Student: The target is a TfoX/Sxy family regulator of competence genes from Actinomycetes, with this sequence: MTGSRALADHVLDLLGPRSDVGLAPFFGGWSLRHRGRQVGIVMDTVYARVDLAHRDTWYDNGSVPFRYTTRGRTVTVEAYWSVPAGALDDPDRLRDLFCGTDHDSPTVPDRPPGVTTARPS

The starting design is a 92-residue minibinder: SEERRREVLEALQEFMRRALRALFGEEGGEPFDLEYFDQFDDEFLEEILDAIDEMMEYYENDPDFSDEDKLLALAGLYNDIDEYLEERRRRQ

Modelled complex:
Amino acid sequence: MTGSRALADHVLDLLGPRSDVGLAPFFGGWSLRHRGRQVGIVMDTVYARVDLAHRDTWYDNGSVPFRYTTRGRTVTVEAYWSVPAGALDDPDRLRDLFCGTDHDSPTVPDRPPGVTTARPS
Amino acid sequence: SEERRREVLEALQEFMRRALRALFGEEGGEPFDLEYFDQFDDEFLEEILDAIDEMMEYYENDPDFSDEDKLLALAGLYNDIDEYLEERRRRQ
């Protein structure tokens, strides 16, 4: 994870200080937060938070969901998808991904930890 | 043991509370406090990792589960504890 800070700093540099995007520590990597909401995470690469309605579009464009492996098993977290490599060096695309007002929604869940049941859509 | 498992699950509940606050808290960047793990020995933290893995497997196999933020918090917590344990062992 030592390289994830350099990648996080790179993203912030391209977004600029007026973006209202900041960093917070996140489980061996970094959280990208815009106006108090987690809009992305930085681990082995940059992942953007994606509305469930748009997952197929990200898949079709070659992005992958965040995955982690424990004891030979892979768990997939489908709310976060890899940012395409072309976007990682493009300030306008990064601003669209992380600073867009059209994608703003409440990010703080009401659900207490340990609640396991929700109906799939 | 039953007592030990209860202790592990209670600690995991607190780890999850802290993780969710770090991810979704209103403070804008409140860090997850990794030094919080200093109070637990390696064997206990390994049992926490096992409990997290069981929870993620349970949710992965539950067709009604849809709380991806909770799953992200579990995965992130696993990664942090695993890295913390590896770092602690390198010092030995």
């Amino acid at each position: 994870m030592t390289g994830s800070r350099a990648l996080a700093d790179h993203v912030l540099d391209l977004l600029g200080p007026r973006s209202d995007v900041g960093l917070a520590p996140f489980f061996g990597g970094w959280s990208l937060r815009h106006r108090g909401r987690q809009v992305g995470i930085v681990m082995d690469t940059v992942y953007a938070r994606v509305d469930l309605a748009h997952r197929d579009t990200w898949y079709d464009n070659g992005s992958v969901p965040f995955r982690y492996t424990t004891r030979g098993r892979t768990v997939t977290v489908e709310a976060y998808w890899s940012v395409p490599a072309g976007a990682l060096d493009d300030p306008d695309r990064l601003r669209d991904l992380f600073c867009g007002t059209d994608h703003d929604s409440p990010t703080v869940p009401d659900r207490p930890p340990g609640v396991t049941t929700a109906r799939p859509s | 043991s039953e007592e030990r498992r209860r202790e592990v699950l209670e600690a995991l509940q607190e780890f999850m509370r802290r993780a969710l606050r770090a991810l979704f808290g209103e403070e804008g960047g409140e860090p997850f406090d990794l030094e919080y793990f200093d109070q637990f020995d390696d064997e206990f933290l390994e049992e926490i990792l096992d409990a997290i893995d069981e929870m993620m497997e349970y949710y992965e196999n539950d067709p009604d589960f849809s709380d991806e933020d909770k799953l992200l918090a579990l995965a992130g917590l696993y990664n942090d504890i695993d890295e913390y344990l590896e770092e602690r062992r390198r010092r030995q």

Where do they meet?

Tutor: Everything said here about binding, structures and outcomes alike, is computed rather than measured. The target offers an aromatic surface of Phe26, Phe27, Phe66, Tyr68 and Tyr80, along with the basic Arg33, Arg49, Arg71 and Arg73. The binder's fourth helix lies across the aromatics, its third faces the loop carrying Arg71 and Arg73, and its first ends near Phe26.

Student: Binder Asp53 forms a salt bridge and a backbone hydrogen bond with target Arg73. What does D53E do?

Tutor: It comes out ahead in the prediction and becomes the current lead. The pose shifts: Glu53 hydrogen-bonds to target Thr70 and the Gly72 backbone, while binder Glu57 settles against target Arg73. The extra methylene probably supplies the reach.

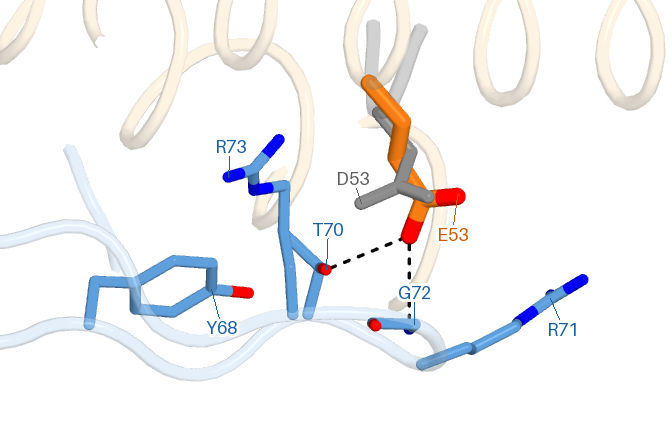
D53E beside target Thr70, Gly72 and Arg73, with the old side chain gray, the new one orange and target residues blue. In every panel, a dashed line is a polar contact in that particular model; some don't hold up in repeat predictions, and the text doesn't count them.

Student: What about F32V with E60D? Binder Phe32 has no steady contact, while Glu60 pairs with target Arg73 and touches Val75.

Tutor: This mutant falls behind the current lead and cannot be placed reliably. A shorter acid may struggle to reach the arginine, but either change could be responsible.

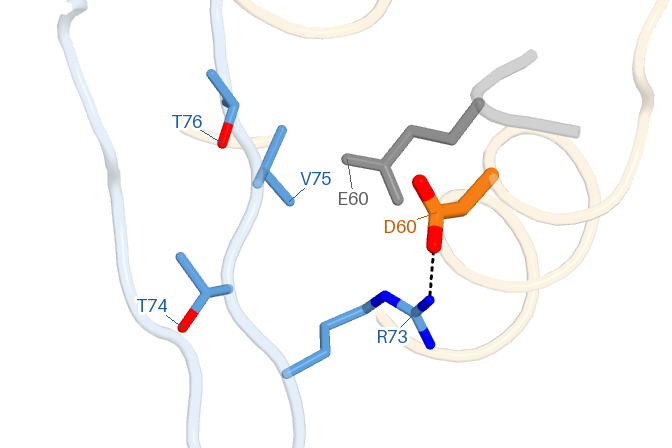
E60D near target Arg73 and Val75.

Student: Binder Leu72, in the fourth helix, sits against target Ile41, Phe66 and Tyr80. How does L72M fare?

Tutor: The prediction puts it far behind, with no dependable binding arrangement. Methionine is also hydrophobic, so leucine's compact, branched shape seems to matter.

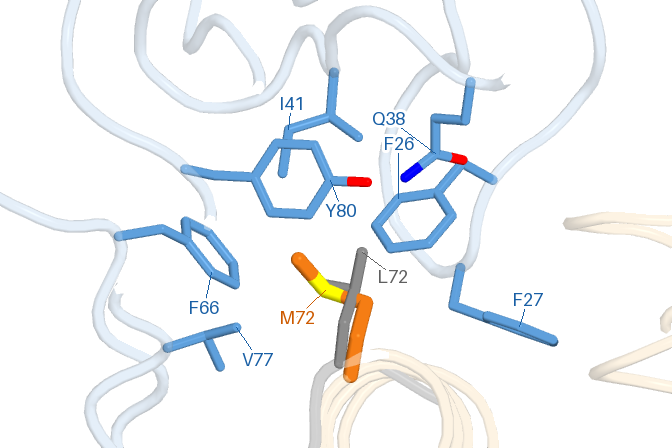
L72M among target Phe26, Ile41, Phe66 and Tyr80.

Student: And E57F? In the binder's third helix, Glu57 lies along target Arg73 and forms a salt bridge with it.

Tutor: It lands far behind, and its placement is uncertain. A ring can stack on arginine, but here that apparently cannot replace the charge pair.

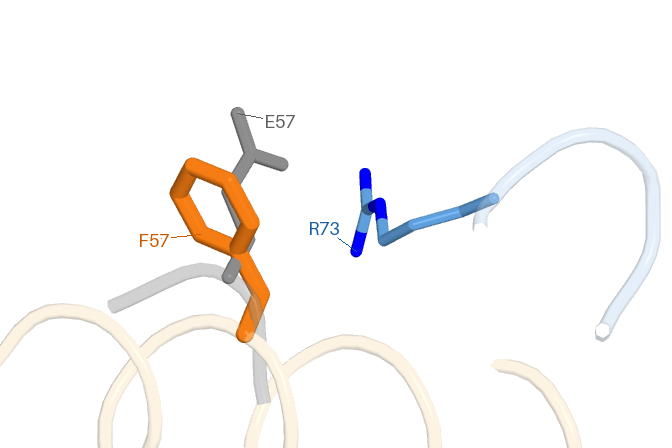
E57F beside target Arg73.

Student: P63E changes a binder loop residue with no lasting target contact. What happens?

Tutor: It comes out ahead and is kept. Glu63 finds no steady partner either, though binder Met56 now touches target Thr70. Loop flexibility or added negative charge might help, but the contacts don't settle it.

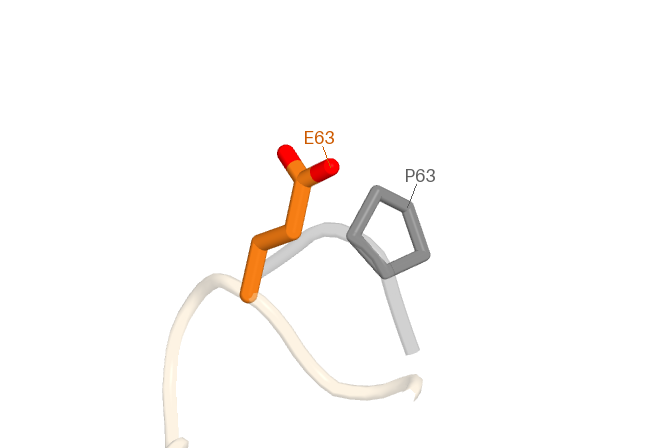
P63E, with no target residue close enough to draw.

Student: What of E53P, where the binder's glutamate hydrogen-bonds to target Thr70 and Gly72?

Tutor: That ends up far behind, without a reliable pose. Proline cannot make those side-chain bonds and probably distorts the third helix.

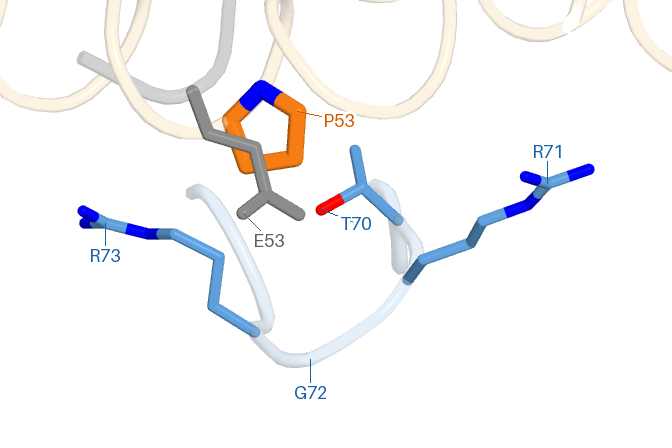
E53P near target Thr70 and Gly72.

Student: Binder Asp80, in the fourth helix, rests against target Phe27. How does D80L compare?

Tutor: It comes out behind. Leu80 still meets Phe27, and binder Leu71 and Leu72 gain contact with target Val77, but binder Met56 and Glu68 lose packing against target Thr70 and Glu78, respectively. The trade appears unfavorable.

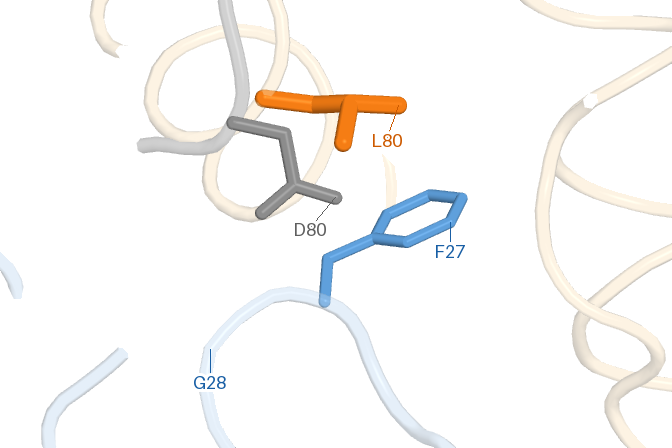
D80L beside target Phe27 and Gly28.

Student: Take E68R with Y78D. Binder Glu68 touches target Leu52, Glu78 and Ala79, bonding to the Glu78 backbone. Binder Tyr78 lies against target Tyr68 and Thr70, bonding to the Arg71 backbone.

Tutor: Together they fall far behind in the prediction. Arg68 only grazes the target. Asp78 hydrogen-bonds to target Tyr68 and Thr70, and salt bridges to Arg71 appear elsewhere, but binder Glu53 loses its bond to target Gly72. Lost packing and backbone bonds at either changed position could explain it.

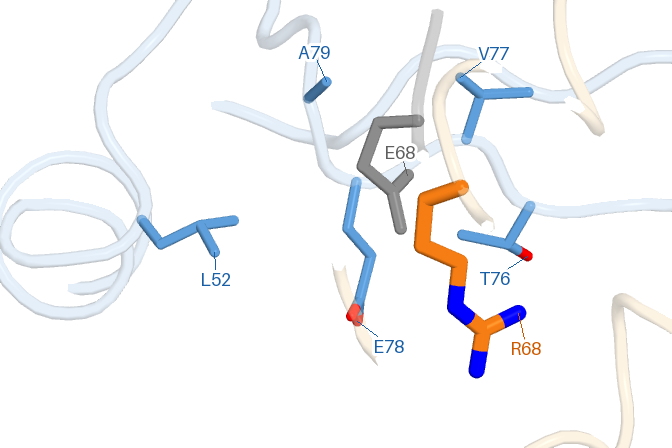
E68R near target Leu52, Glu78 and Ala79.

Student: Binder Leu72 now contacts target Phe26, Phe66 and Tyr80. What does L72W give?

Tutor: A mutant far behind the current lead, with no trustworthy placement. Tryptophan is probably too bulky, which, alongside methionine, suggests a pocket selective for shape.

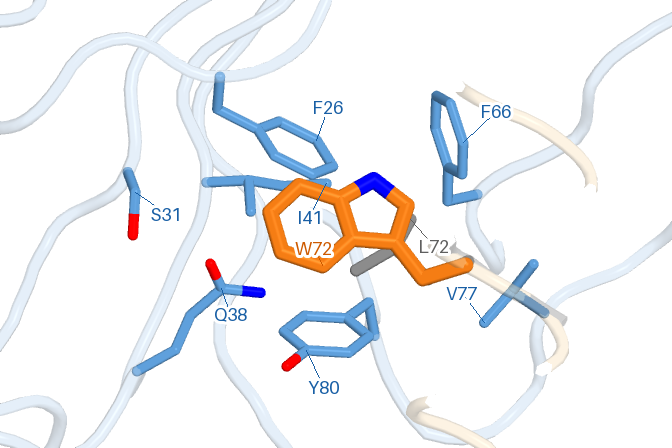
L72W laid onto the earlier design's pose, among target Phe26, Ile41, Phe66 and Tyr80.

Student: And E57W with Y78W? Binder Glu57 pairs with target Arg73, and binder Tyr78 meets target Tyr68, Thr70 and Arg71.

Tutor: The pair comes out far behind and has no convincing pose. Losing the salt bridge may be enough, as with E57F, so Trp78 cannot be judged separately.

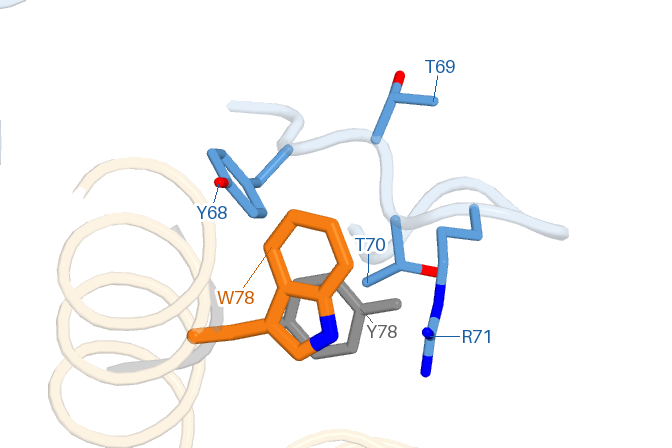
Y78W beside target Tyr68, Thr70 and Arg71.

Student: How about Y58L with L77F? Binder Tyr58 has no steady contact, and Leu77 just brushes target Phe27.

Tutor: The prediction places it behind, although Phe77 now lies against Phe27 and binder Leu71 reaches target Val75. Those gains don't explain the result, and either change might disturb the binder's own packing.

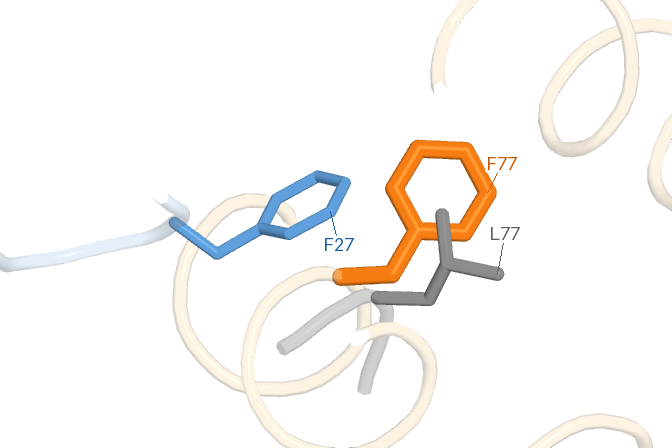
L77F beside target Phe27.

Student: E2R reverses a charge in the binder's first helix, where Glu2 has no regular target partner. How does it do?

Tutor: It moves ahead and becomes the current lead. Arg2 has no regular partner either, while binder Pro31 replaces Leu23 against target Phe27. The contacts offer no clear cause.

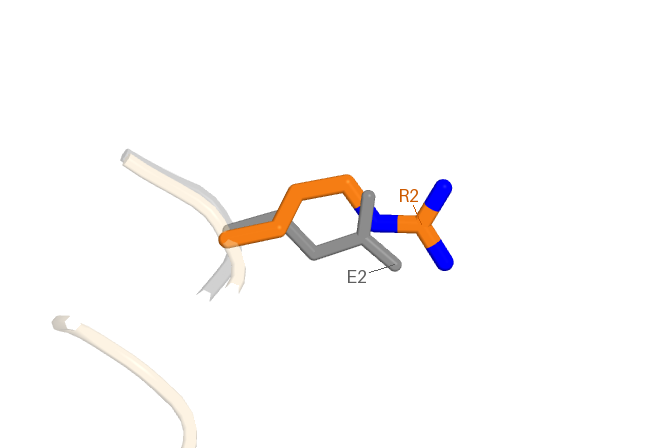
E2R, with the old binder laid onto the new pose and no target residue close enough to draw.

Student: Consider F32L with G76I. Binder Phe32 lacks a steady contact, and Gly76, in the fourth helix, grazes target Phe27.

Tutor: This one comes out behind. Ile76 meets target Phe26 and Leu32 skims Phe27, but despite other gains, binder Leu72 loses Phe26 and Pro31 loses Phe27. The new side chains may displace their neighbors, though their effects cannot be separated.

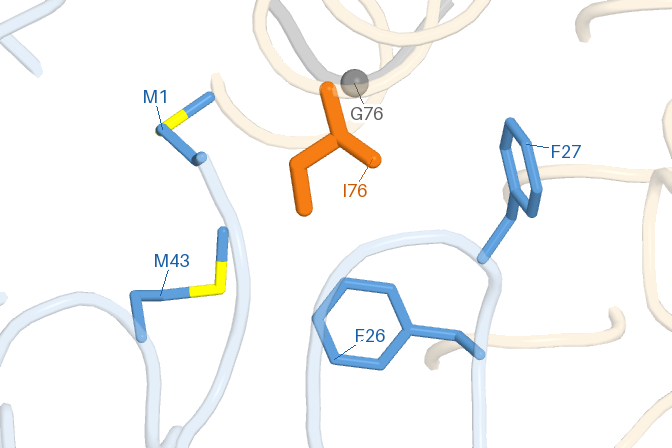
G76I near target Phe26, Phe27 and Met43.

Student: What about Q13L? Gln13, in the binder's first helix, makes no persistent target contact.

Tutor: It comes out about level, so the current lead stays. Binder Glu30 and Met56 pick up target Pro25 and Arg73, respectively, but Leu13 remains unengaged, which may be why little changes.

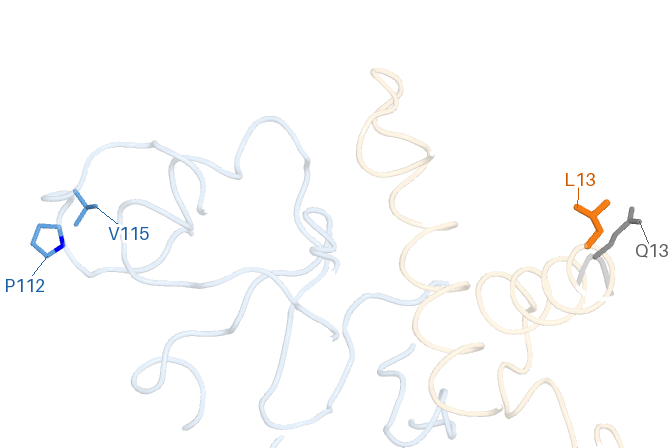
Q13L with target Pro112 and Val115.

Student: And E54D with D69L? Binder Glu54 has no steady partner, while Asp69 forms a salt bridge with target Arg49.

Tutor: That mutant drops far behind, with its position unresolved. Removing the salt bridge is the likelier cause, though aspartate at 54 could also weaken the third helix.

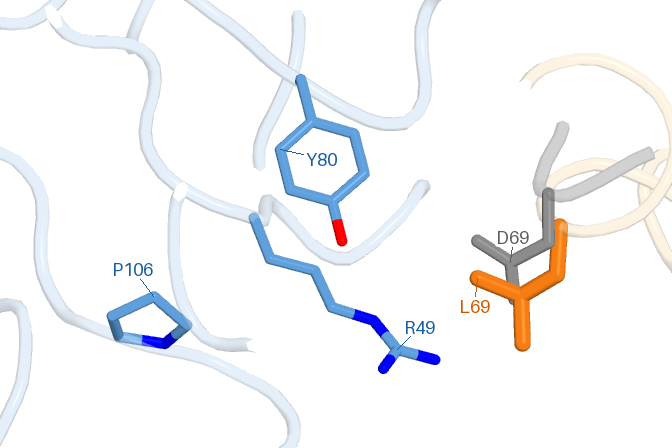
D69L near target Arg49 and Tyr80.

Student: What happens with F32R and R89H? Binder Phe32 still lacks a steady contact, and Arg89 sits near the like charge of target Arg71.

Tutor: They come out behind. His89 avoids that repulsion, but Arg32 only brushes target Phe27 and Gly28, and binder Pro31 loses Phe27. Each mutant replacing Phe32 trails, so it may support its loop, but each also carries another change.

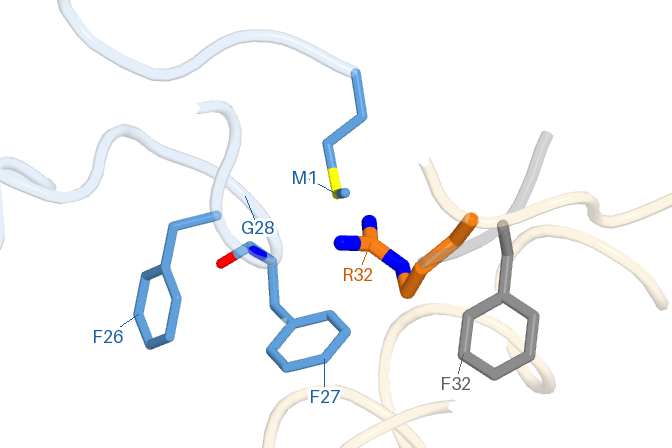
F32R near target Phe27 and Gly28.

Student: How do F65M and E68Q fare? Binder Phe65 has no stable contact. Glu68 touches target Ala79 and Glu78, bonding to the latter's backbone despite their like charges.

Tutor: The prediction puts them ahead, and both are kept. Met65 nestles against target Arg49, Val50, Asp51, Leu52 and Ala79. Gln68 retains the backbone bond without the repulsion, and binder Glu63 gains a salt bridge with target Arg55. Added packing, charge relief or both may be responsible.

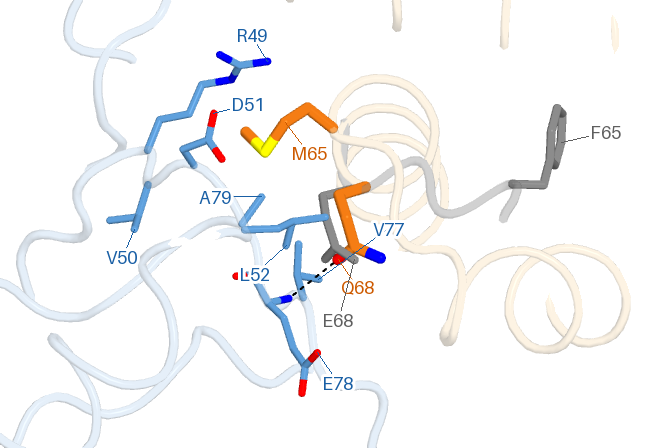
F65M and E68Q near target Arg49, Leu52, Glu78 and Ala79, with the old binder laid onto the new pose.

Student: What does G76L do, given that binder Gly76 hardly reaches target Phe27?

Tutor: It comes out ahead and is carried forward. Leu76 contacts target Phe26, Phe27, Met43 and Phe66. Binder Glu30 gains hydrogen bonds to the target backbone at Phe27 and Gly28, while binder Ala19, Met56 and Glu60 give up contacts. Leucine probably fills a hydrophobic gap. It may suit this helix better than beta-branched isoleucine, but that mutant also carried F32L and came from an earlier lead.

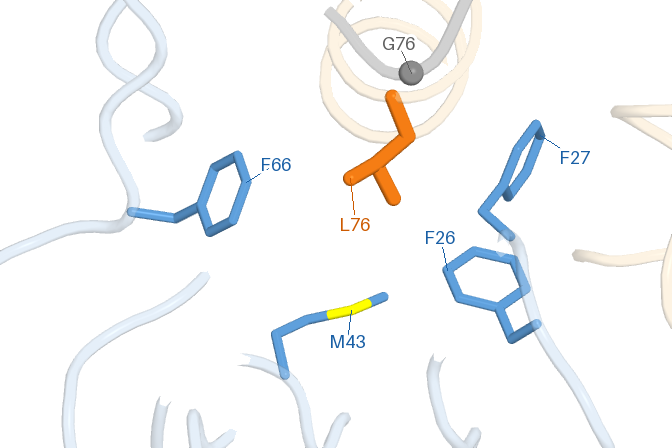
G76L among target Phe26, Phe27, Met43 and Phe66.

Student: Which design is best overall?

Tutor: The one combining E2R, D53E, P63E, F65M, E68Q and G76L, which is far ahead of the start in the prediction and has a confidently modelled interface: SRERRREVLEALQEFMRRALRALFGEEGGEPFDLEYFDQFDDEFLEEILDAIEEMMEYYENDEDMSDQDKLLALALLYNDIDEYLEERRRRQ

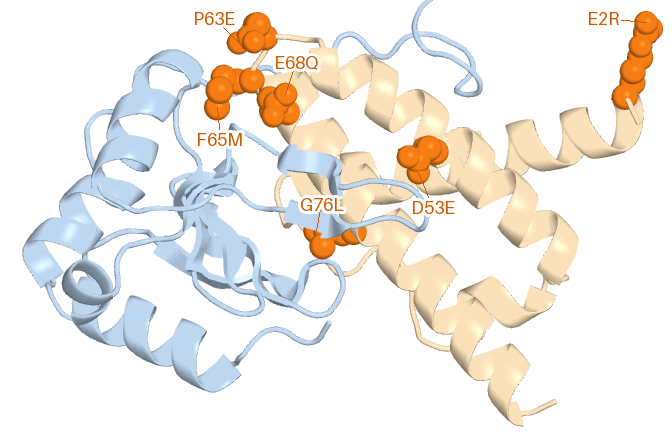
The whole final complex, with the target pale blue, the binder pale orange and side chains that differ from the start as orange spheres.

Student: So what does this target want from a binder?

Tutor: The predictions favor well-fitted hydrophobic side chains along the binder's fourth helix: Leu72 and Leu76 against the target's Phe26 and Phe66 patch, with Tyr78 retained beside target Tyr68. Near target Leu52 and Glu78, they favor flexible Met65 together with a neutral hydrogen bonder, Gln68.

Around that core they favor acids facing the target's arginines: binder Glu53, Glu57 and Glu60 near Arg73, Glu63 near Arg55, and Asp69 near Arg49. At binder position 53, glutamate's length also appears useful for reaching target Thr70.

They disfavor methionine or tryptophan at binder position 72, proline at 53, an aromatic at 57 and leucine at 80. Shortening binder Glu60, placing arginine at 68, or replacing Phe32, Asp69 or Tyr78 also looks risky, though that evidence comes only from paired changes.